Changing a nanobody against the head decoration protein from Elstera

Target, the Elstera head decoration protein: MAKTLTQSAVALQIVHETDAKYCREEASLLRGHAYPAGLILGIVTEDGADKGKFGPHDPTATDGRAAVAAILIYRQYPDDTVPVSGPPVRVAVLRRGPASVTEGSLIRHPSIDTVAEKAAQDADLLATLGIRVLPQA

Starting nanobody, numbered sequentially along its chain: QVQLVESGGGLVQAEGSLRLSCLVSGDISNVQLLGWYRQAPGKQREFVARIMSLDVTRYADSVRGRFTISKDNSKKTLYLQMGSLQPEDTAVYYCRLIGRDDYWGQGTQVTVSS

A model of the two together, with the target as the first chain:
Amino acid sequence: MAKTLTQSAVALQIVHETDAKYCREEASLLRGHAYPAGLILGIVTEDGADKGKFGPHDPTATDGRAAVAAILIYRQYPDDTVPVSGPPVRVAVLRRGPASVTEGSLIRHPSIDTVAEKAAQDADLLATLGIRVLPQA
Amino acid sequence: QVQLVESGGGLVQAEGSLRLSCLVSGDISNVQLLGWYRQAPGKQREFVARIMSLDVTRYADSVRGRFTISKDNSKKTLYLQMGSLQPEDTAVYYCRLIGRDDYWGQGTQVTVSS
């Protein structure tokens, strides 16, 4: 049985960033998800052990991750998967602007798949985080 | 602070219609998403419909074509028009607002009899 091989990028394409110490944060990830570079992240706001951790943005989630909160900068594993168990996973995220990223380097939730929905999400990234999405370079 | 109050639930026959309302009060700046979710007894809360920025809508596959989400900014009200209702639509329906924080209403019961 043949597999389709897809290699994710090693990093988000950040075009402009006024101050990396301000724009980037170290963050903890929810385990048991795939984390390609450029993945749009939400933050868990639901009380419990995972509150404050970041995971894949999911507009249908009920734990707080339906709001855009950050973008993952670097690939974590060769297959992008963070195992369900293990030590805390600490990563660099683009947490706020002023910053600009390329549209082609973003990984969105599969339900954000029309031009109109992508535009709505880009507006949210700018309004909420100060991160501008630039056309494909 | 934001408060969300749902209304319009009730008992309805299969193939019937209901319109749910969600009155929003408080500061609604920076809203990313307004939505409806539902929870049937013994099940997890599930997505029904949403309005995103730029008034972009999406529906769960199970309700597409039967339900319509809308809002009236002058009345600060989110609506869910539910048509062609079936017993499997029976649930508590919750209004949600995602902005600076994540807010939920207390829910309104919808019961669809066969």
């Amino acid at each position: 049985m043949a597999k389709t091989l897809t290699q994710s990028a090693v990093a988000l394409q950040i075009v402009h960033e006024t101050d990396a110490k301000y724009c980037r944060e170290e963050a903890s990830l929810l385990r048991g998800h795939a984390y390609p570079a450029g993945l749009i992240l939400g933050i868990v706001t639901e009380d419990g052990a995972d509150k404050g951790k970041f995971g894949p943005h999911d507009p249908t989630a009920t734990d707080g991750r339906a709001a855009v909160a950050a973008i993952l900068i670097y690939r974590q594993y060769p297959d992008d998967t963070v195992p369900v168990s293990g030590p805390p996973v600490r990563v660099a995220v683009l947490r706020r602007g002023p910053a600009s990223v390329t549209e082609g380097s973003l990984i969105r939730h599969p339900s954000i798949d029309t031009v109109a929905e992508k535009a709505a999400q880009d507006a949210d990234l700018l309004a909420t985080l100060g991160i501008r999405v630039l056309p494909q370079a | 602070q934001v408060q969300l109050v749902e209304s319009g639930g009730g008992l309805v026959q299969a193939e019937g219609s209901l319109r749910l309302s969600c009155l929003v009060s408080g500061d609604i700046s920076n809203v990313q998403l307004l939505g409806w979710y539902r929870q049937a007894p013994g099940k997890q809360r599930e997505f029904v419909a949403r309005i995103m920025s730029l008034d972009v809508t999406r529906y769960a596959d199970s309700v597409r074509g039967r339900f319509t989400i809308s809002k009236d900014n002058s009345k600060k009200t989110l609506y869910l028009q539910m048509g062609s209702l079936q017993p499997e639509d029976t649930a508590v329906y919750y209004c949600r607002l995602i902005g600076r924080d994540d807010y939920w209403g207390q829910g309104t019961q919808v019961t669809v009899s066969s």

All structures and outcomes here come from computer prediction rather than measurement, and real binding may differ.

1. What do R50Q, S53F and R96T together do to the binder's predicted affinity for the target? They lower it sharply. In the incumbent, the best design so far, Arg50 of CDR2 rests against the target's Pro59 and forms a salt bridge with its Glu117. Ser53, also in CDR2, touches the target's Ala120 and hydrogen bonds to its Asp124, while Arg96 of CDR3 hydrogen bonds to the backbone of the target's Ala61. The variant cannot be placed reliably on the target. Removing two positive charges and a hydroxyl may cost too much polar pairing, but no single change can be blamed.

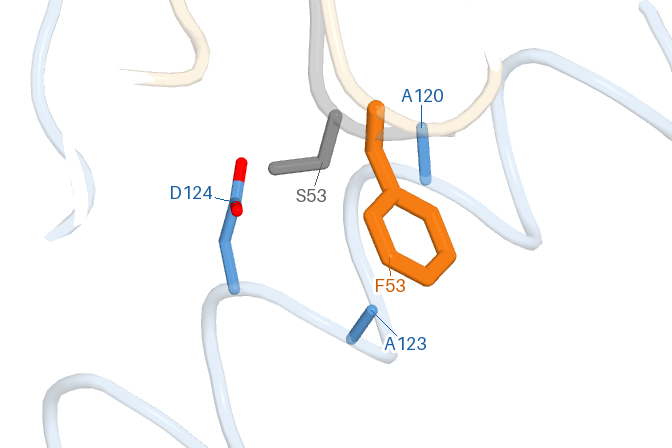
S53F beside the target's Ala120, Ala123 and Asp124, with the variant laid onto the earlier design's pose; in the close-ups, old side chains are gray, new ones orange and target residues blue. The close-ups each come from a single predicted structure, whose polar contacts are dashed; the text counts only contacts that most of the models share.

2. Were the binder to carry S53G, how would it fare against the incumbent in predicted binding? Likely worse. The binder's Ser53 faces a target helix, where its hydroxyl bonds to Asp124. Glycine has no side chain, so that bond disappears and only a faint contact with the target's Ala120 remains. The result suggests that a polar partner for Asp124 is worth having.

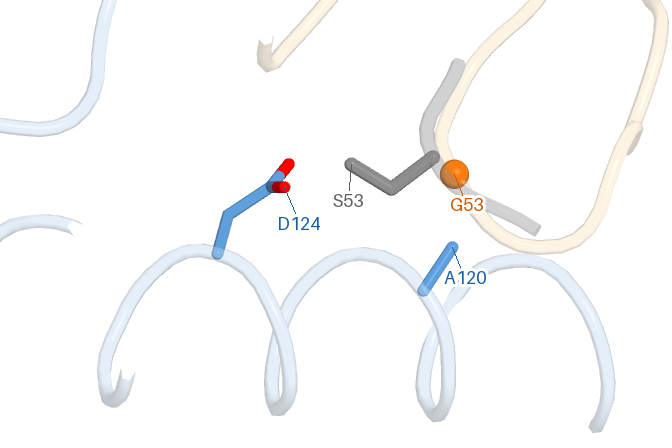
S53G with the target's Ala120 and Asp124.

3. Is any binding benefit predicted from S53Y? None; it is a severe liability. Tyrosine has a hydroxyl, like the binder's Ser53, but carries it at the far end of a large, rigid ring. Where serine fits against the target's Ala120 and Asp124, the variant yields no dependable complex. The ring is probably hard to accommodate so close to the helix.

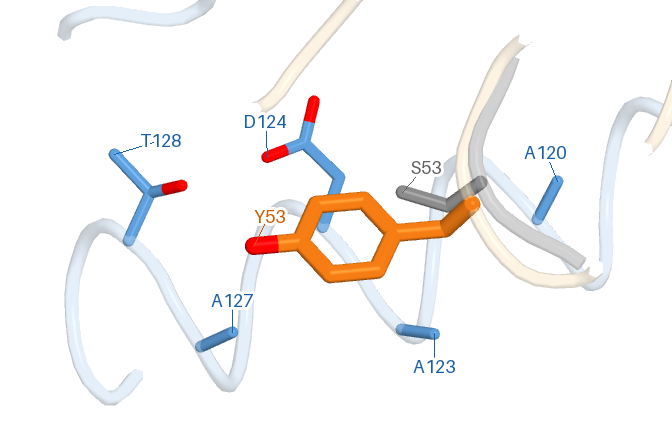
S53Y with the target's Ala120, Ala123, Asp124, Ala127 and Thr128.

4. How should the variant with R50H, S53P and L54R rank against the incumbent in predicted binding? Far below it. In the incumbent's CDR2, Arg50 pairs with the target's Glu117, Ser53 bonds to its Asp124, and Leu54 lies against its Ala119 and Ala120. The variant's position on the target is left uncertain. Histidine is shorter than arginine and mostly uncharged, proline constrains the loop, and the new arginine brings charge to a nonpolar patch. Any of these could contribute.

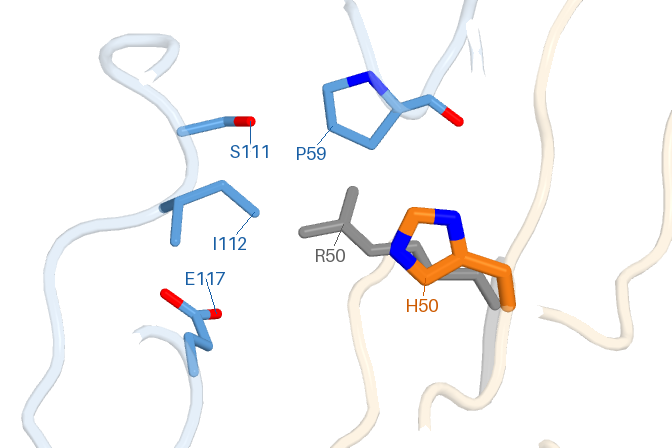
R50H with the target's Pro59, Ser111, Ile112 and Glu117.

5. Is the variant with S53G, R96V and I98L predicted to bind less well than the incumbent? Yes, weaker binding is predicted. The binder's Gly53 only grazes the target's Ala120 and Asp124. In CDR3, Val96 gives up arginine's bond to the backbone of the target's Ala61 and makes no lasting contact, while Leu98 keeps the target's Ala66 but loses the Ala67 that isoleucine also reached. Since S53G is unfavorable by itself, the effect of the CDR3 changes remains unclear.

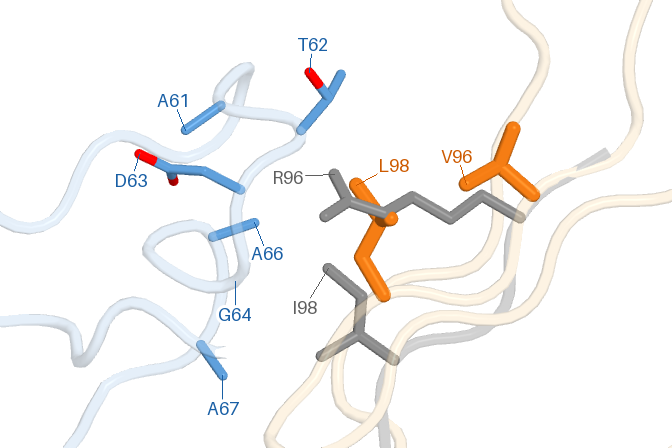
I98L and R96V with the target's Ala61, Thr62, Ala66 and Ala67 and their neighbors.

6. Is this binder improved by R58A? It appears not; predicted binding is about the same. Arg58 of CDR2 forms salt bridges with the target's Asp113 and Glu117 and bonds to the backbone of its Ser111, whereas alanine merely brushes Glu117. The binder also loses the bond from Tyr37 to the backbone of the target's Pro59, and Met52's contact with the target's Ile112. These losses do not explain the level result, though salt bridges exposed to water often contribute less than their appearance suggests. The incumbent keeps Arg58.

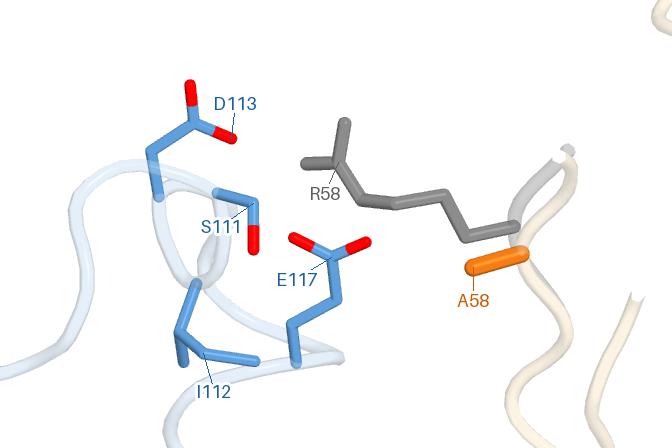
R58A with the target's Ser111, Ile112, Asp113 and Glu117.

7. What does S53W do to the predicted affinity? It lowers it greatly. The binder's small serine, which touches the target's Ala120 and bonds to Asp124, gives way to the largest aromatic side chain, and no trustworthy bound arrangement emerges. Taken with tyrosine, this suggests that the helix leaves little room for a broad, stiff ring at position 53.

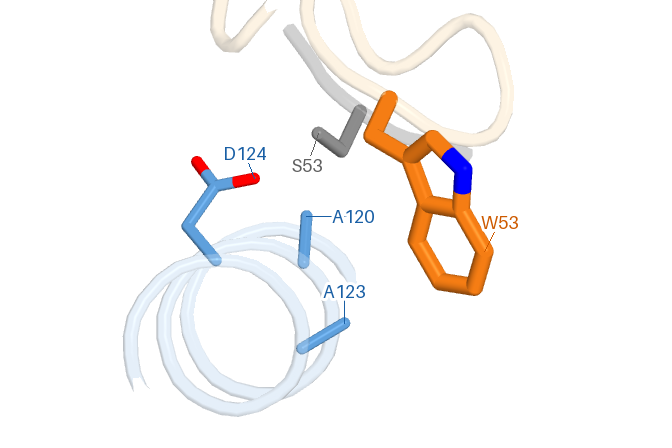
S53W with the target's Ala120, Ala123 and Asp124.

8. With Q32V, how is the binder expected to fare relative to the incumbent? Likely worse. Gln32 of CDR1 spans two parts of the target, touching Ala67 in a loop and Asp124 in the helix, and it hydrogen bonds to the backbone of Val68. Valine retains only the Asp124 contact. Its short, nonpolar side chain cannot supply the bond, so this position seems to need both reach and a polar tip.

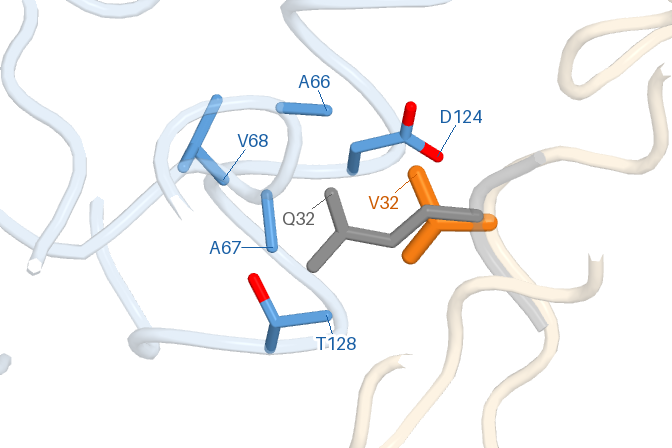
Q32V with the target's Ala66, Ala67, Val68, Asp124 and Thr128.

9. Does L54P offer any predicted binding benefit? No, it is a major liability. The binder's Leu54 covers the target's Ala119 and Ala120, whose methyl groups suit a nonpolar partner. With proline, the prediction finds no convincing way to dock the binder. Proline has less reach and restricts the backbone, so it may both weaken this contact and distort CDR2.

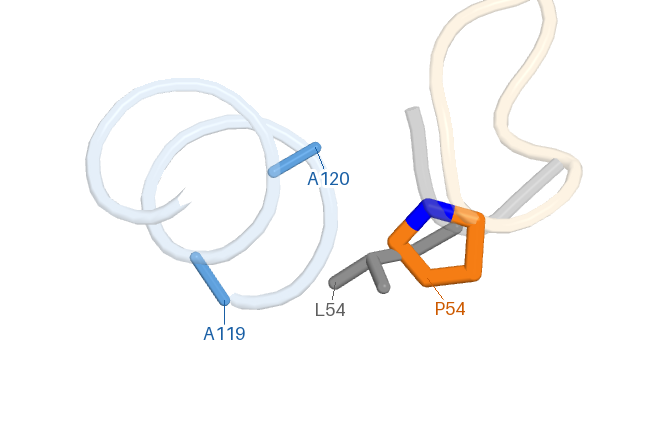
L54P with the target's Ala119 and Ala120.

10. Where should the S53D variant rank against the incumbent in predicted binding? Far below it. The binder's Ser53 can donate a hydrogen bond to the target's Asp124, but aspartate would put one negative charge beside another. The variant has no reliable placement from which to read new contacts. Repulsion is a plausible cause, since aspartate is fairly small.

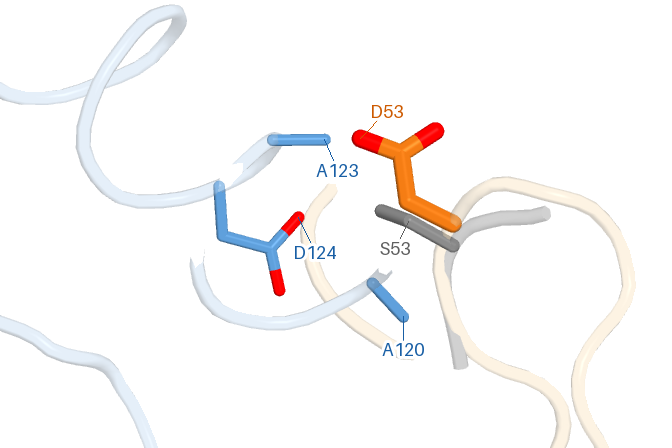
S53D with the target's Ala120, Ala123 and Asp124.

11. Would one expect the M52L variant to bind less well than the incumbent? Yes, weaker binding is predicted. Met52 of CDR2 lies against the target's Ile112 and Ala120. Leucine keeps Ala120 but trades the nonpolar Ile112 for the charged Glu117. Although the two side chains are similar in size, methionine is unbranched and more flexible, which may let it settle better between the target's loop and helix.

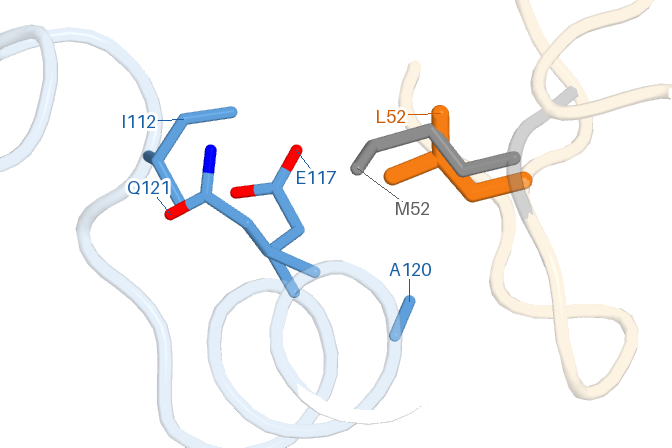
M52L with the target's Ile112, Glu117, Ala120 and Gln121.

12. Does S53M improve this binder? It appears not; predicted binding worsens. The binder's Met53 stretches along the target's Ala123, Asp124 and Ala127, and the neighboring Met52 gains a contact with the target's Gln121. Serine's contact with Ala120 and its hydrogen bond to Asp124 are gone, however. A long, flexible side chain evidently fits, but the added nonpolar contact does not seem to repay the lost bond.

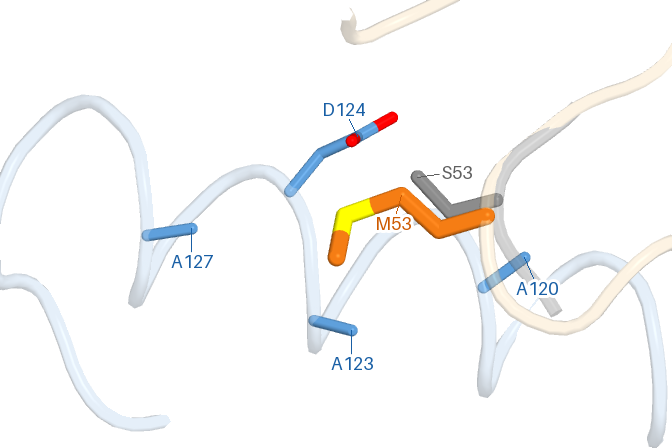
S53M with the target's Ala120, Ala123, Asp124 and Ala127.

13. What does V56W do to the binder's predicted affinity? It reduces it steeply. Val56 of CDR2 nestles against Ala116, Glu117 and Ala120 on the target helix. With tryptophan there, no credible complex is obtained. Valine probably fills the available space already, so a much larger side chain could hold the loop away from the helix.

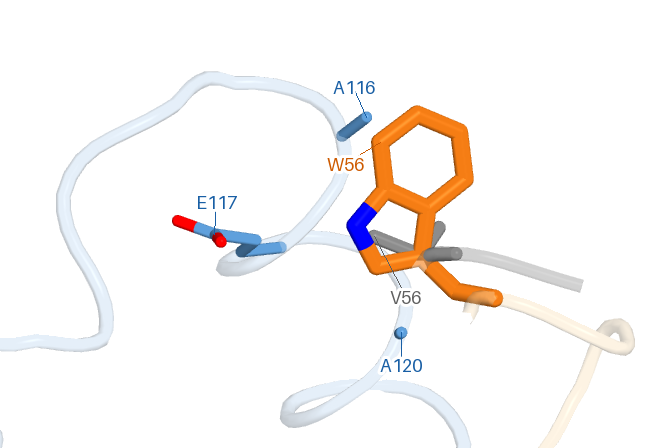
V56W with the target's Ala116, Glu117 and Ala120.

14. Were the binder to carry S53K, how would it compare with the incumbent? It is predicted to bind better. In place of serine's hydrogen bond, the binder's Lys53 forms a salt bridge with the target's Asp124, and its chain runs along the target's Ala120 and Ala123. The binder's Arg50 also gains a bond to the target's Ser111, while its Leu54 loses touch with Ala120 and its Trp104 with Thr62. Lysine is flexible like methionine but ends in a positive charge, which probably accounts for their different outcomes. This variant becomes the incumbent.

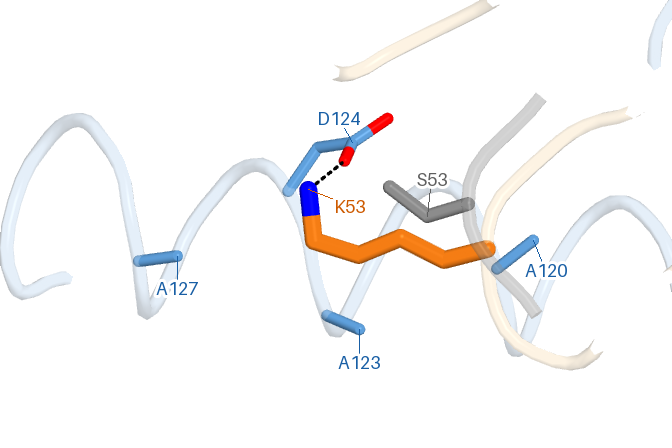
S53K with the target's Ala120, Ala123, Asp124 and Ala127.

15. Is there any binding benefit from I98V? Yes, a predicted benefit. Ile98 of CDR3 sits against Ala66 and Ala67 in a target loop, and valine, one carbon smaller, touches the same residues. The contacts therefore do not explain the gain, though a slightly easier fit is possible. Val98 is carried forward with Lys53 in the new incumbent.

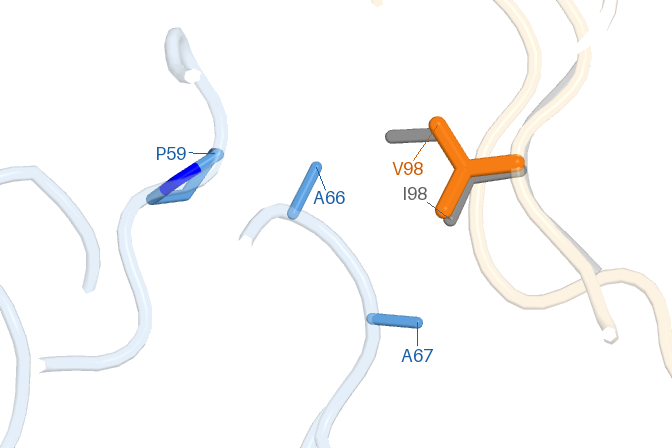
I98V with the target's Pro59, Ala66 and Ala67.

16. How should the variant with Q32R, K53S and R58F rank against the incumbent in predicted binding? Above it. The binder shifts on the target. Its Arg32 keeps glutamine's contact with the target's Ala67 and bond to the Val68 backbone, but leaves Asp124 and now touches Thr128 without hydrogen bonding to it. The binder's Ser53 replaces lysine's salt bridge with side-chain and backbone hydrogen bonds to Asp124. Its Phe58 gives up arginine's salt bridges and backbone bond, and lies against the target's Pro59, Ser111 and Glu117. Elsewhere, the binder's Leu33 reaches the target's Ala66 and its Tyr37 engages Ala61 and Thr62, while its Arg50 loses its bonds to Ser111 and Glu117. The new seating may suit the target's loops better, but no one change can take the credit. All three enter the incumbent.

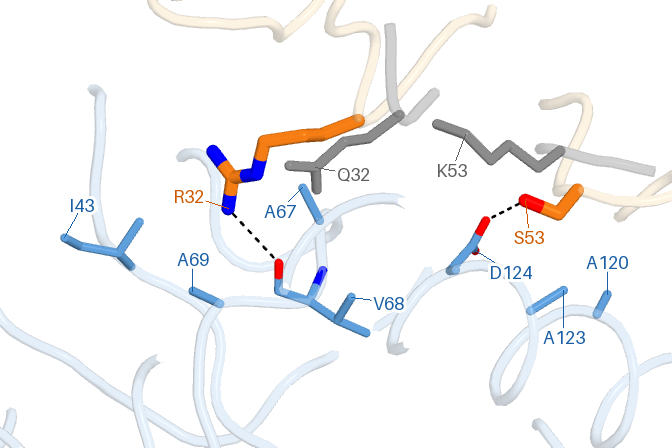
Q32R and K53S with the target's Ala67, Val68, Ala123, Asp124 and nearby residues, with the old binder laid onto the new pose.

17. Is the variant with L33E, S53R and L54P expected to bind less well than the incumbent? Yes, much weaker binding is predicted. In the incumbent, Leu33 of CDR1 touches the target's Ala66, Ser53 bonds to its Asp124, and Leu54 covers its Ala119, Ala120 and Ala123. The variant cannot be positioned with any assurance. Glutamate brings charge to a nonpolar contact, and L54P was very damaging by itself in the starting design, so the result says little about arginine at position 53.

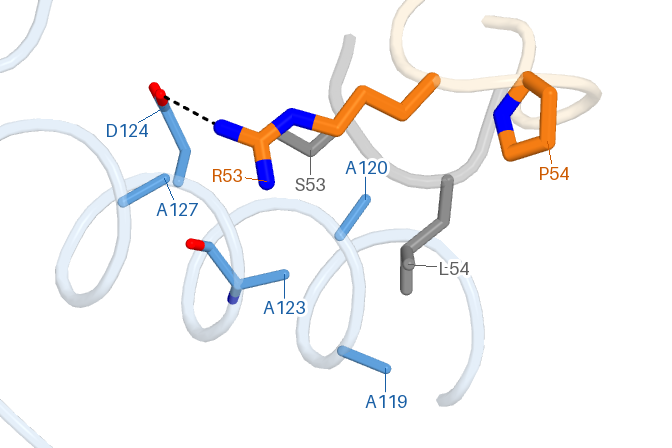
S53R and L54P with the target's Ala119, Ala120, Ala123, Asp124 and Ala127.

The best design overall is variant 16, which differs from the start by Q32R, R58F and I98V. It is predicted to bind far better than the starting nanobody, and its interface is modelled with confidence.

Final sequence: QVQLVESGGGLVQAEGSLRLSCLVSGDISNVRLLGWYRQAPGKQREFVARIMSLDVTFYADSVRGRFTISKDNSKKTLYLQMGSLQPEDTAVYYCRLVGRDDYWGQGTQVTVSS

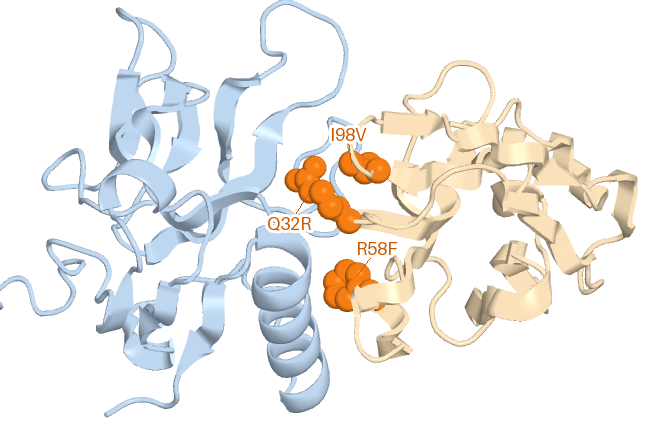
The whole final complex, with the target pale blue, the binder pale orange and the side chains that differ from the start shown as orange spheres.

Against this target, the predictions favor a CDR2 that fits closely along the alanine-rich helix from Ala116 to Asp124. The binder's Met52, Leu54 and Val56 supply nonpolar surfaces of moderate size. Position 53 does best with a hydrogen bond donor for the target's Asp124 that is either small or slender: lysine beats serine in the starting design, and serine serves in the final one. Position 58 seems not to need a charge, and the best design has phenylalanine there.

On the target's loops, the predictions favor polar side chains that can reach the backbone. In the final design, the binder's Arg32 bonds to Val68, its Arg50 to Pro59 and Ala66, its Tyr37 to Ala61, and its Arg96 to Ala61 and Thr62, although of these positions only 32 is tested alone. The binder's Leu33, Phe47 and Asp102 add contacts with the target's Ala66, Thr60 and Thr45, respectively. Valine is preferred to isoleucine at binder position 98, though it is not among the final design's direct contacts.

The predictions argue against large rings at binder positions 53 and 56, and against aspartate, glycine or methionine at 53, facing the target's Asp124. They also disfavor proline at 54, leucine at 52 and a short, nonpolar side chain at 32.